Testing swaps in a nanobody against a bacterial PaaI family thioesterase

The target is a bacterial PaaI family thioesterase, possibly one domain of a longer protein. The binder is a nanobody, a single antibody domain that reaches its target mainly through three loops, CDR1, CDR2 and CDR3. Nothing here is measured: structures and rankings alike come from a computer model judging predicted interfaces, so whether any design really binds is unknown. Residues are numbered straight along each chain as shown.

Target sequence: MCTVGGALHGGALMSLADAAGAACAYLNLPPGGSTSTIESKTNFFRAVRGGTVHATSRPLHVGRTLVVVQTDLHDDEHRLVAQTTQTQAVRPPS
Starting nanobody sequence: QVQLVESGGGLVQPGRSLRLSCAASGYDFSRFAHAWYRQAPGKQRELVASIFSDGVTYYADSVKGRFTISRDNGKNTVYLQMNSLKPEDTAVYYCNVQFTDYWGQGTQVTVSS

The predicted pose of the binder on its target:
Amino acid sequence: MCTVGGALHGGALMSLADAAGAACAYLNLPPGGSTSTIESKTNFFRAVRGGTVHATSRPLHVGRTLVVVQTDLHDDEHRLVAQTTQTQAVRPPS
Amino acid sequence: QVQLVESGGGLVQPGRSLRLSCAASGYDFSRFAHAWYRQAPGKQRELVASIFSDGVTYYADSVKGRFTISRDNGKNTVYLQMNSLKPEDTAVYYCNVQFTDYWGQGTQVTVSS
């Protein structure tokens, strides 16, 4: 399992989640494999008014054709502010 | 295989500018966020700037207003425009696929009179 962390100022939660999820999926594939996002859904639980948001991504499923990753987003007080789940299509190494 | 090759470093006087380039290959460049880090002798590597696949950017406080990160997906290249350089910007600058362990070999920037 690969967990990816990152931090970002203010309202760019979707950019951070996308980046962390892409990296997490890639790191759980055989060398040379790649993915593209089929679907992404984000649940927003708390407003973020400033400060830093920390993303943690983990694989929920790693299969031959699909990878599902979940990214949890926490504020500086460690409260869950958003959660993104992505389904990504696997392309085998060329 | 993933490759990142930095260029554009050099010796410059304080107040001058440099533009670093990071040429990338071996992966779907447009899919990922990219970052510049720097490491001065005896110090830990620090994040300088990030650019995300949607164009959103982040900058360390020490470089805000002076440095600009950008990307060209057509050329698989990330840039760092460094203006108003100071001696404290002296470091090896590394390109990184953000949140991964893929790094370039680095390019030296030295700012001194």
């Amino acid at each position: 399992m690969c967990t990816v962390g990152g931090a970002l100022h203010g309202g760019a939660l979707m950019s951070l989640a996308d980046a962390a999820g892409a990296a997490c999926a890639y790191l759980n594939l055989p060398p040379g494999g790649s993915t593209s996002t089929i679907e992404s859904k984000t649940n927003f639980f708390r407003a973020v008014r400033g400060g830093t948001v920390h993303a943690t991504s983990r694989p929920l499923h790693v299969g031959r054709t699909l990878v599902v990753v979940q990214t949890d987003l926490h504020d500086d007080e460690h409260r869950l502010v958003a959660q993104t789940t992505q389904t990504q299509a696997v392309r085998p190494p060329s | 295989q993933v490759q990142l090759v930095e260029s554009g470093g050099g010796l410059v006087q304080p107040g001058r500018s440099l533009r670093l380039s990071c040429a990338a290959s071996g992966y779907d460049f447009s899919r990922f966020a990219h970052a510049w880090y720097r490491q001065a002798p005896g110090k830990q590597r620090e994040l300088v700037a990030s650019i995300f696949s949607d164009g959103v950017t982040y900058y360390a406080d020490s470089v805000k207003g002076r440095f600009t990160i950008s990307r060209d997906n057509g050329k698989n290249t990330v840039y760092l425009q460094m203006n108003s350089l100071k001696p404290e910007d002296t470091a090896v600058y590394y390109c990184n696929v953000q949140f991964t362990d893929y790094w370039g070999q680095g390019t030296q920037v030295t700012v001194s009179s």

In the starting design, the nanobody lies over a target helix rich in small residues. From CDR2, Phe52 rests against the target's Ser15, Leu16 and Ala19, and Val56 against Ser15. From CDR3, Phe99 covers Val4, Leu16, Ala19 and Ala20, Thr100 meets Ala23, and Tyr102 meets Tyr26, which CDR1's Phe32 also touches. Around this greasy center are polar links: binder Asp28 forms a salt bridge with target Arg91, while Ser53 and Asp54 hydrogen-bond to Asp18 and Ser15. Each variant below is compared with the best design so far, which at first is this one.

Problem: Two CDR2 swaps come together, D54N and V56I. Asp54 hydrogen-bonds to the target's Ser15, and Val56 leans on the same serine. Does a neutral amide beside a slightly larger aliphatic side chain help?

Solution: The variant ranks lower, and the start remains the best design so far. The model offers no placement it trusts, so the new contacts are unknown. Losing the negative charge may matter, but the pair can't be separated.

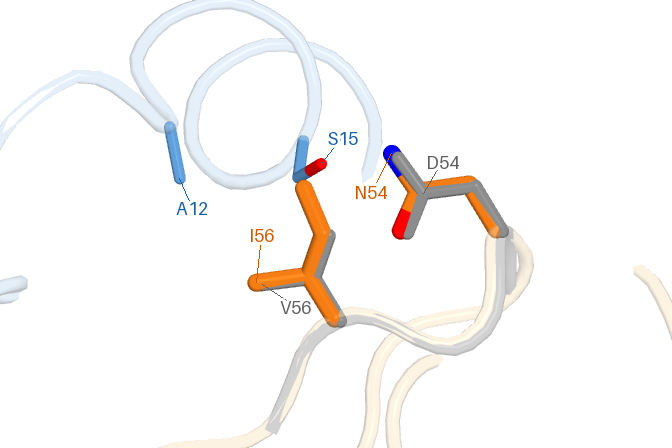
D54N and V56I laid onto the earlier design's pose, with old side chains gray, new ones orange, and the target's Ala12 and Ser15 blue. Throughout, dashed lines are the polar contacts of just the one model drawn; the text counts only contacts that most of the models share.

Problem: Next, F52T in CDR2 joins Q98I in CDR3. Phe52 covers Ser15, Leu16 and Ala19 on the target, while Gln98 only grazes Ala23. What happens when the ring goes and an apolar side chain arrives nearby?

Solution: This variant also ranks lower, so the start stands. No reliable pose comes with it. Threonine is far smaller than phenylalanine and probably covers less of the helix, though Q98I may share the blame.

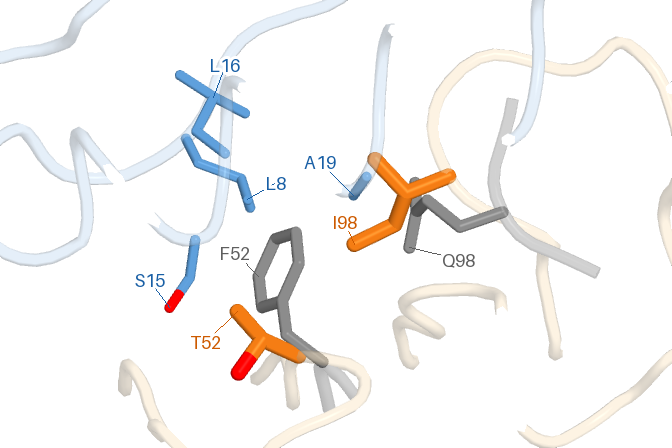
F52T and Q98I, with the target's Leu8, Ser15, Leu16 and Ala19.

Problem: R31S trims a long, charged CDR1 side chain to a short, neutral one. Arg31 makes only light contact with the target's Ala22, Thr35 and Ser36. Is it needed?

Solution: Lower again, and Arg31 stays. The model doesn't settle on a pose for the variant, and the old contacts are too slight to explain the drop.

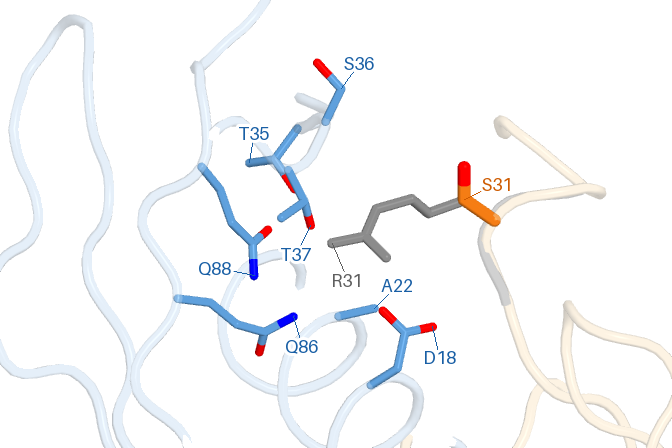
R31S laid onto the earlier design's pose, with the target's Asp18, Ala22, Thr35, Ser36, Thr37, Gln86 and Gln88.

Problem: A33Y puts a large aromatic side chain in CDR1 where a methyl group had been. Ala33 has just a slight contact with the target's Ala19. Can the interface use the extra bulk?

Solution: The model ranks this variant below the start, which is kept. Its pose is too uncertain to read. One possibility is that a tyrosine is too bulky for this version of the interface.

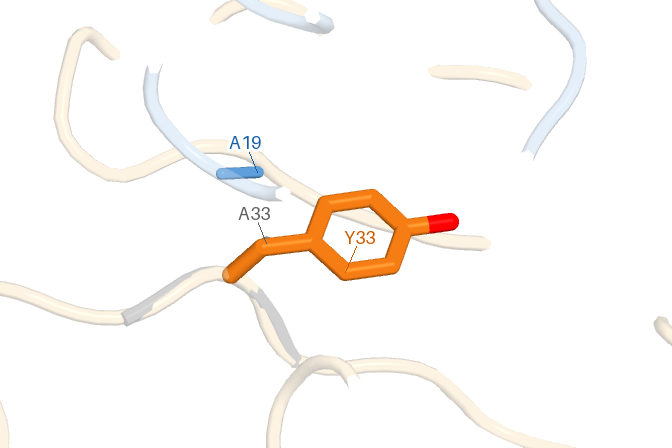
A33Y laid onto the earlier design's pose, with the target's Ala19.

Problem: Position 33 changes again, now with a CDR3 partner: A33L and T100Y. Ala33 lightly meets the target's Ala19, and Thr100 sits against Ala23. Do two larger side chains do better?

Solution: They rank lower, and neither is carried forward. With no dependable pose, crowding is only a guess, and either swap could be responsible.

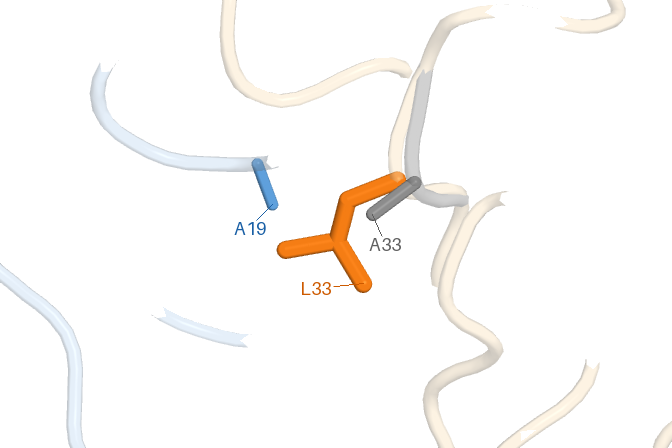
A33L laid onto the earlier design's pose, with the target's Ala19.

Problem: D54Y acts alone in CDR2, trading the acid that hydrogen-bonds to target Ser15 for a big aromatic ring. Is the ring a fair exchange?

Solution: Not by this ranking: the variant comes out lower, and Asp54 is retained. Its predicted placement isn't trustworthy, but tyrosine brings bulk and lacks the acid's charge, which may cost the link to Ser15.

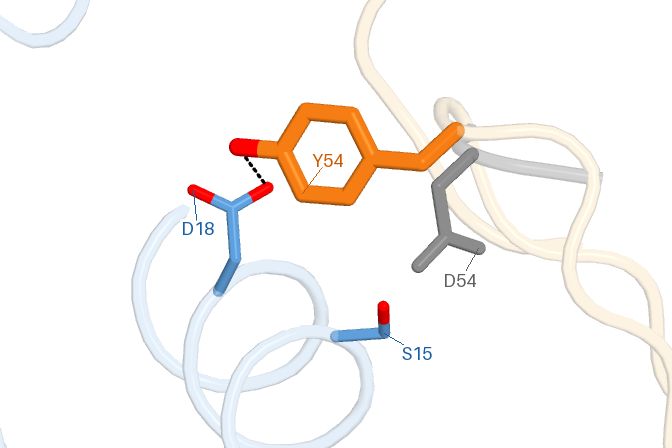
D54Y, with the target's Ser15 and Asp18.

Problem: R31D reverses the charge at a CDR1 position that lightly meets the target's Ala22, Thr35 and Ser36. Would an acid suit this edge better than a base?

Solution: The variant ranks lower, leaving the start in place. As no firm pose emerges, the contacts can't say whether charge or length is the cause.

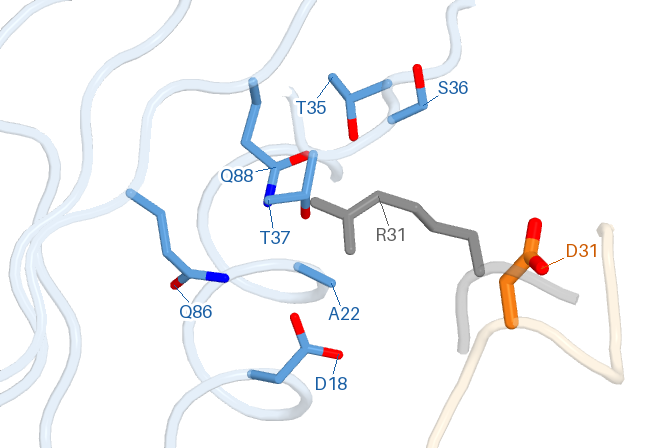
R31D, with the target's Asp18, Ala22, Thr35, Ser36, Thr37, Gln86 and Gln88.

Problem: F52M keeps CDR2 position 52 apolar and fairly large but removes the ring. Phe52 covers target Ser15, Leu16 and Ala19. Is greasiness enough?

Solution: Apparently not, since the variant ranks lower and Phe52 remains. The model is unsure where the new side chain goes. An aromatic ring may suit this patch better than a flexible chain.

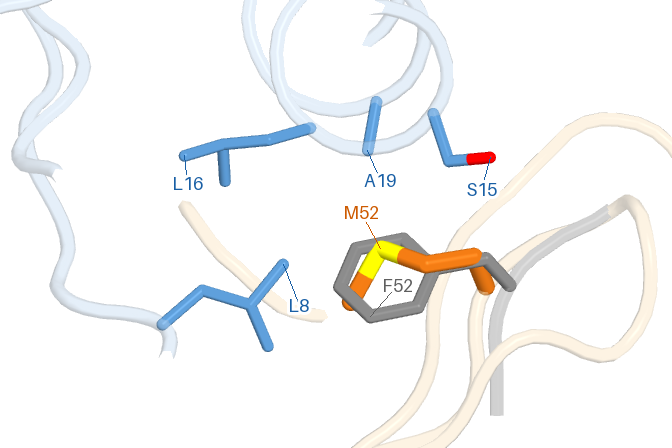
F52M, with the target's Leu8, Ser15, Leu16 and Ala19.

Problem: F52H and V56H place two histidines in CDR2. Phe52 covers Ser15, Leu16 and Ala19, and Val56 also meets Ser15. Can polar rings take over from apolar side chains?

Solution: Together they rank lower, and the start is still the best design so far. There is again no pose to rely on. Histidine is more polar than either residue it replaces, a likely poor match for Leu16 and Ala19, but the two effects can't be told apart.

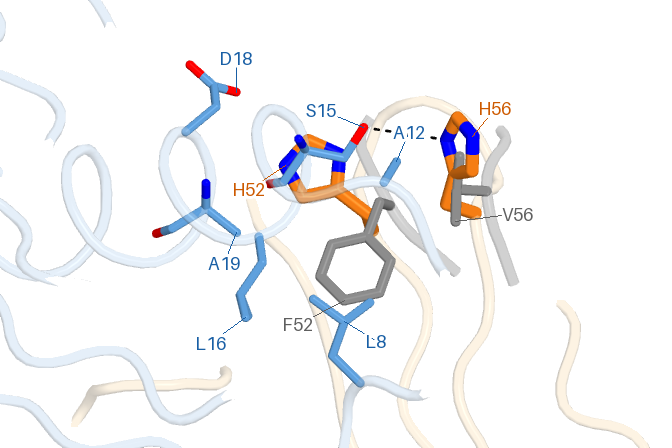
F52H and V56H, with the target's Leu8, Ala12, Ser15, Leu16, Asp18 and Ala19.

Problem: F32L in CDR1 comes with S53R in CDR2. Phe32 rests against target Tyr26, and Ser53 hydrogen-bonds to Asp18. How does the pair fare?

Solution: It ranks higher and becomes the best design so far, so both swaps are carried forward. Leu32 now meets Ala22 as well as Tyr26, and Arg53 forms a salt bridge with Asp18. Elsewhere, binder Tyr27 gains contact with Tyr26, and Asp28 with Ser34. Opposite charges at Arg53 and Asp18 plausibly help, but the two swaps aren't tested apart.

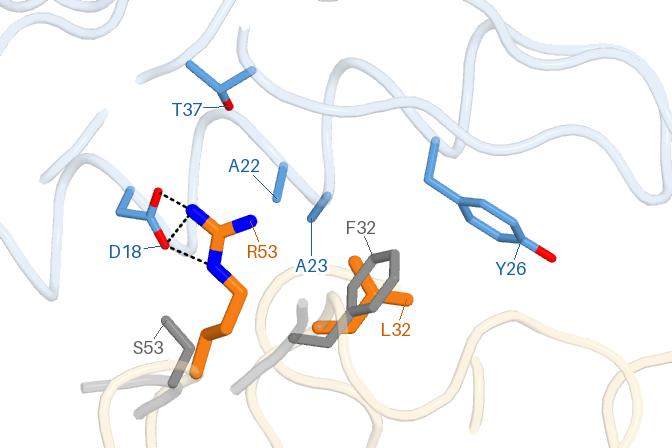
F32L and S53R, with the target's Asp18, Ala22, Ala23, Tyr26 and Thr37.

Problem: A33Y returns, now beside Leu32 and Arg53. Ala33 still only brushes target Ala19. Does the new setting change the answer?

Solution: The variant ranks far lower, and Ala33 is kept. The pose is once more unreliable. Bulk may again be the difficulty, though no contact shows it.

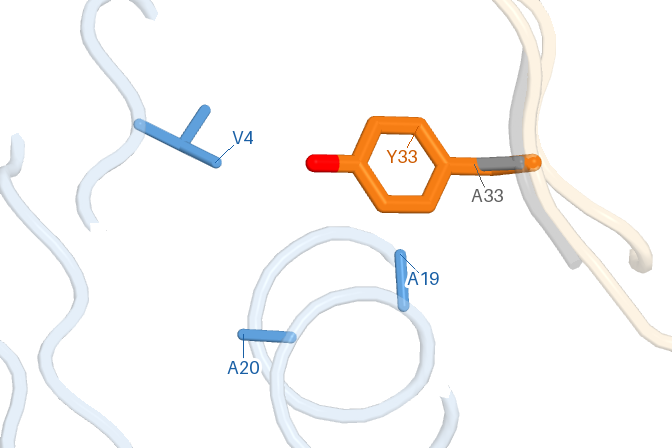
A33Y laid onto the earlier design's pose, with the target's Val4, Ala19 and Ala20.

Problem: R31S is also retried. In the best design so far, Arg31's side chain hydrogen-bonds to the backbone of target Thr35 and rests on Ser36, yet its positive charge lies near that of Arg91. What does serine do here?

Solution: The variant ranks about level, so it isn't adopted. Ser31 keeps only faint contact with Ala22 and Thr35, while Arg53 gains a hydrogen bond to Thr37 and Tyr58 a contact with His9. Relief from the like charges, along with these gains, may offset what arginine gave.

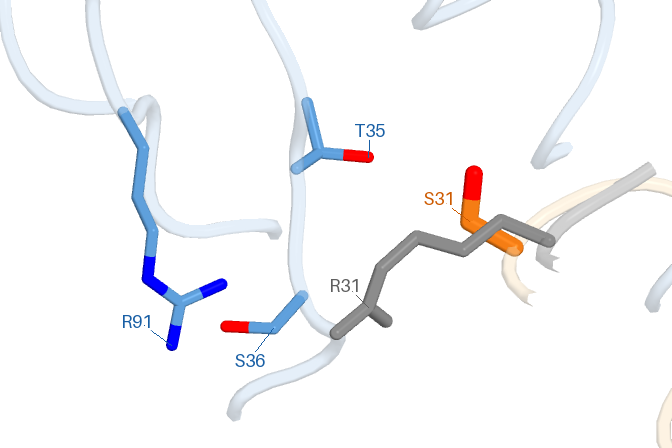
R31S, with the target's Thr35, Ser36 and Arg91.

Problem: D28S in CDR1 is paired with F99L in CDR3. Asp28 sits against target Ser34, and Phe99 covers Val4, Leu16, Ala19 and Ala20. Can smaller side chains hold both places?

Solution: The pair ranks lower and is dropped. Ser28 only skims Ser34, and Leu99 keeps Ala19 and Ala20 but loses Val4 and Leu16. Leucine's smaller surface probably contributes, although D28S could too.

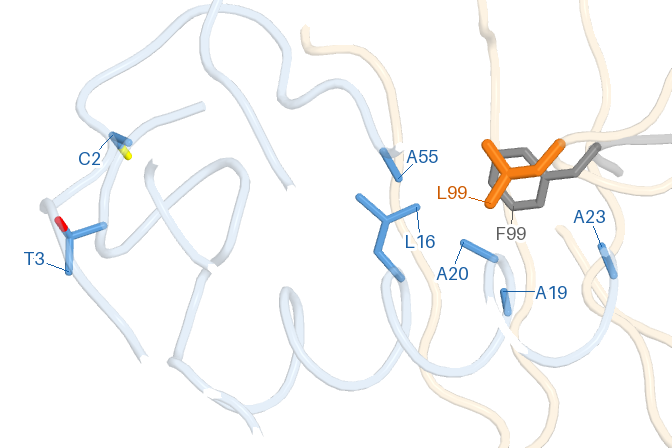
F99L, with the target's Cys2, Thr3, Leu16, Ala19, Ala20, Ala23 and Ala55.

Problem: Q98L swaps a polar CDR3 side chain for an apolar one of similar size. Gln98 has only a slight contact with target Ala23. Does polarity matter here?

Solution: The variant ranks higher, and Leu98 joins Leu32 and Arg53 in the best design so far. The contact with Ala23 is as slight as before, so it doesn't explain the gain. An apolar side chain may simply suit these surroundings better.

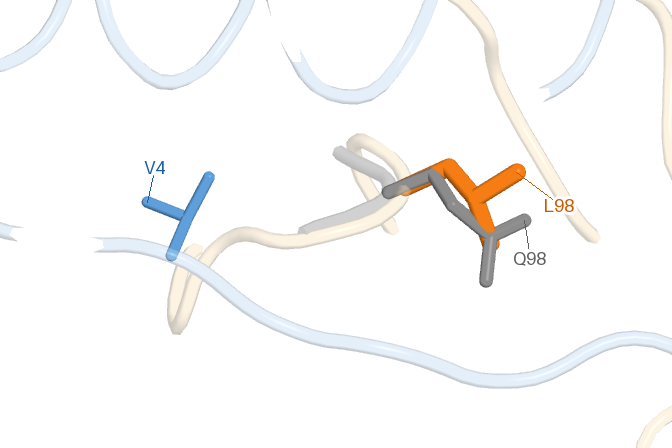
Q98L, with the target's Val4.

Problem: F52S cuts the CDR2 ring down to a small polar side chain. Phe52 still covers target Ser15, Leu16 and Ala19. How much rides on it?

Solution: A great deal, it seems: the variant ranks far lower, and Phe52 stays. Ser52 just reaches Ser15, and contact with Leu16 and Ala19 is gone, as its small size would suggest.

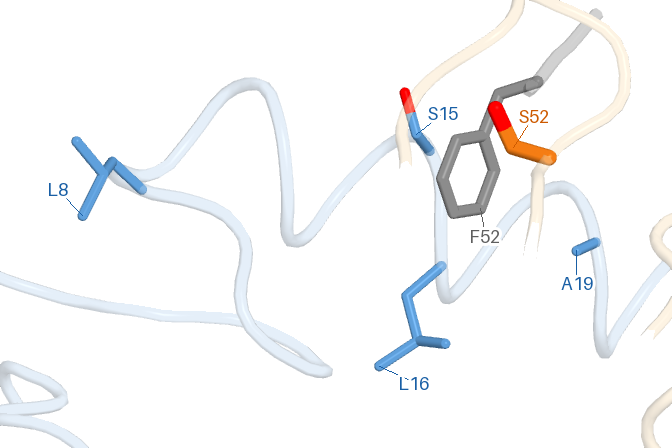
F52S, with the target's Leu8, Ser15, Leu16 and Ala19.

Problem: A33Y is tried once more, this time with Leu98 present. Ala33 has its usual faint touch on target Ala19. Is the tyrosine welcome now?

Solution: Now it ranks higher, and Tyr33 is carried forward. It meets Asp18, Ala19 and Ala22, even as Asp54 loses its hydrogen bond to Ser15 and Val56 its contact there. The larger side chain probably repays those losses. Leu98 is the only difference from the previous attempt, but the contacts don't show how it helps.

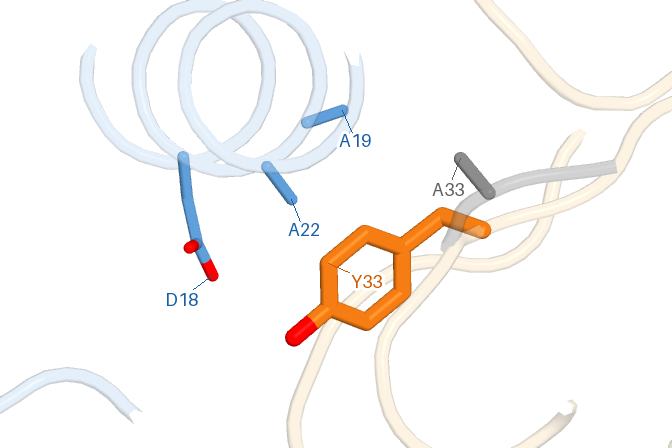
A33Y, with the target's Asp18, Ala19 and Ala22.

Problem: F52H is now tested without a partner. Phe52 covers target Ser15, Leu16 and Ala19. Can a single histidine do the same job?

Solution: It ranks far lower and is rejected. His52 holds on to Ser15 alone, and Tyr33 loses Ala22. A smaller, more polar ring is probably a weak substitute beside Leu16 and Ala19.

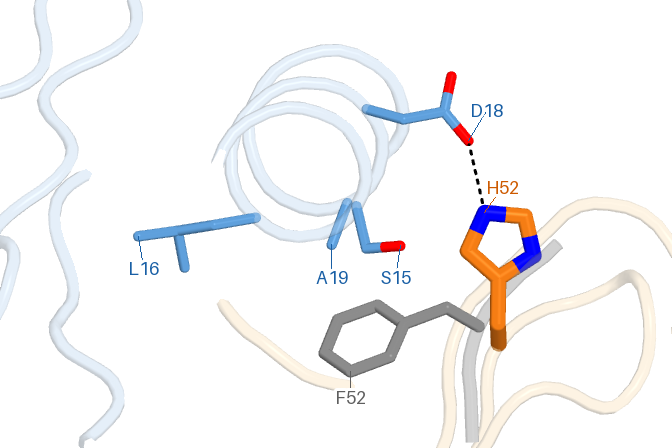
F52H, with the target's Ser15, Leu16, Asp18 and Ala19.

The best design overall is therefore the start plus F32L, S53R, Q98L and A33Y. It ranks far higher than the start, with moderate confidence in its predicted interface.

Final nanobody sequence: QVQLVESGGGLVQPGRSLRLSCAASGYDFSRLYHAWYRQAPGKQRELVASIFRDGVTYYADSVKGRFTISRDNGKNTVYLQMNSLKPEDTAVYYCNVLFTDYWGQGTQVTVSS

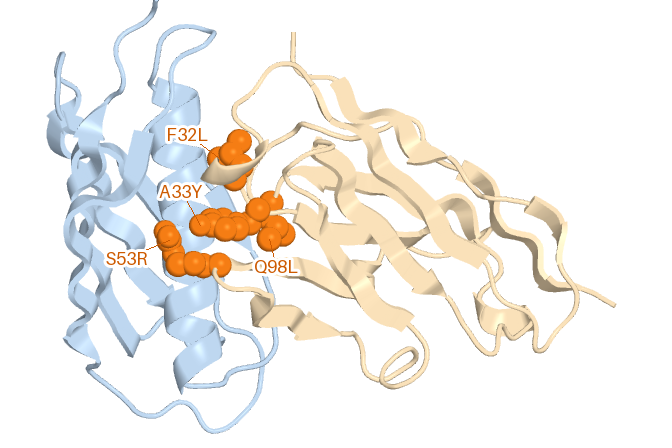
The whole final complex, with the target pale blue, the binder pale orange, and side chains that differ from the start shown as orange spheres.

What does this target want from a binder? The predictions favor a broad apolar surface over the helix, edged with well-placed charge. Position 52 is the clearest case: phenylalanine outranks every replacement tried, and serine and histidine each fall far behind on their own. Position 99 also appears to want a large aromatic, which in the final design reaches Cys2, Thr3, Val4, Ala19, Ala20 and Ala55, though leucine was tested only alongside D28S. Near Tyr26, Leu32 works in company with Arg53, whose positive charge suits the target's Asp18; their separate shares are unknown.

Context matters as well. Leucine is favored at 98, and tyrosine at 33 only once that leucine is present. Arg31 is worth keeping at first but about equal to serine later, while aspartate ranked lower there. Asp54 is best not replaced by tyrosine, yet its bond to Ser15 is absent from the final design. The predictions advise against shrinking or polarizing position 52, and against assuming that a swap rejected in one background will fail in the next.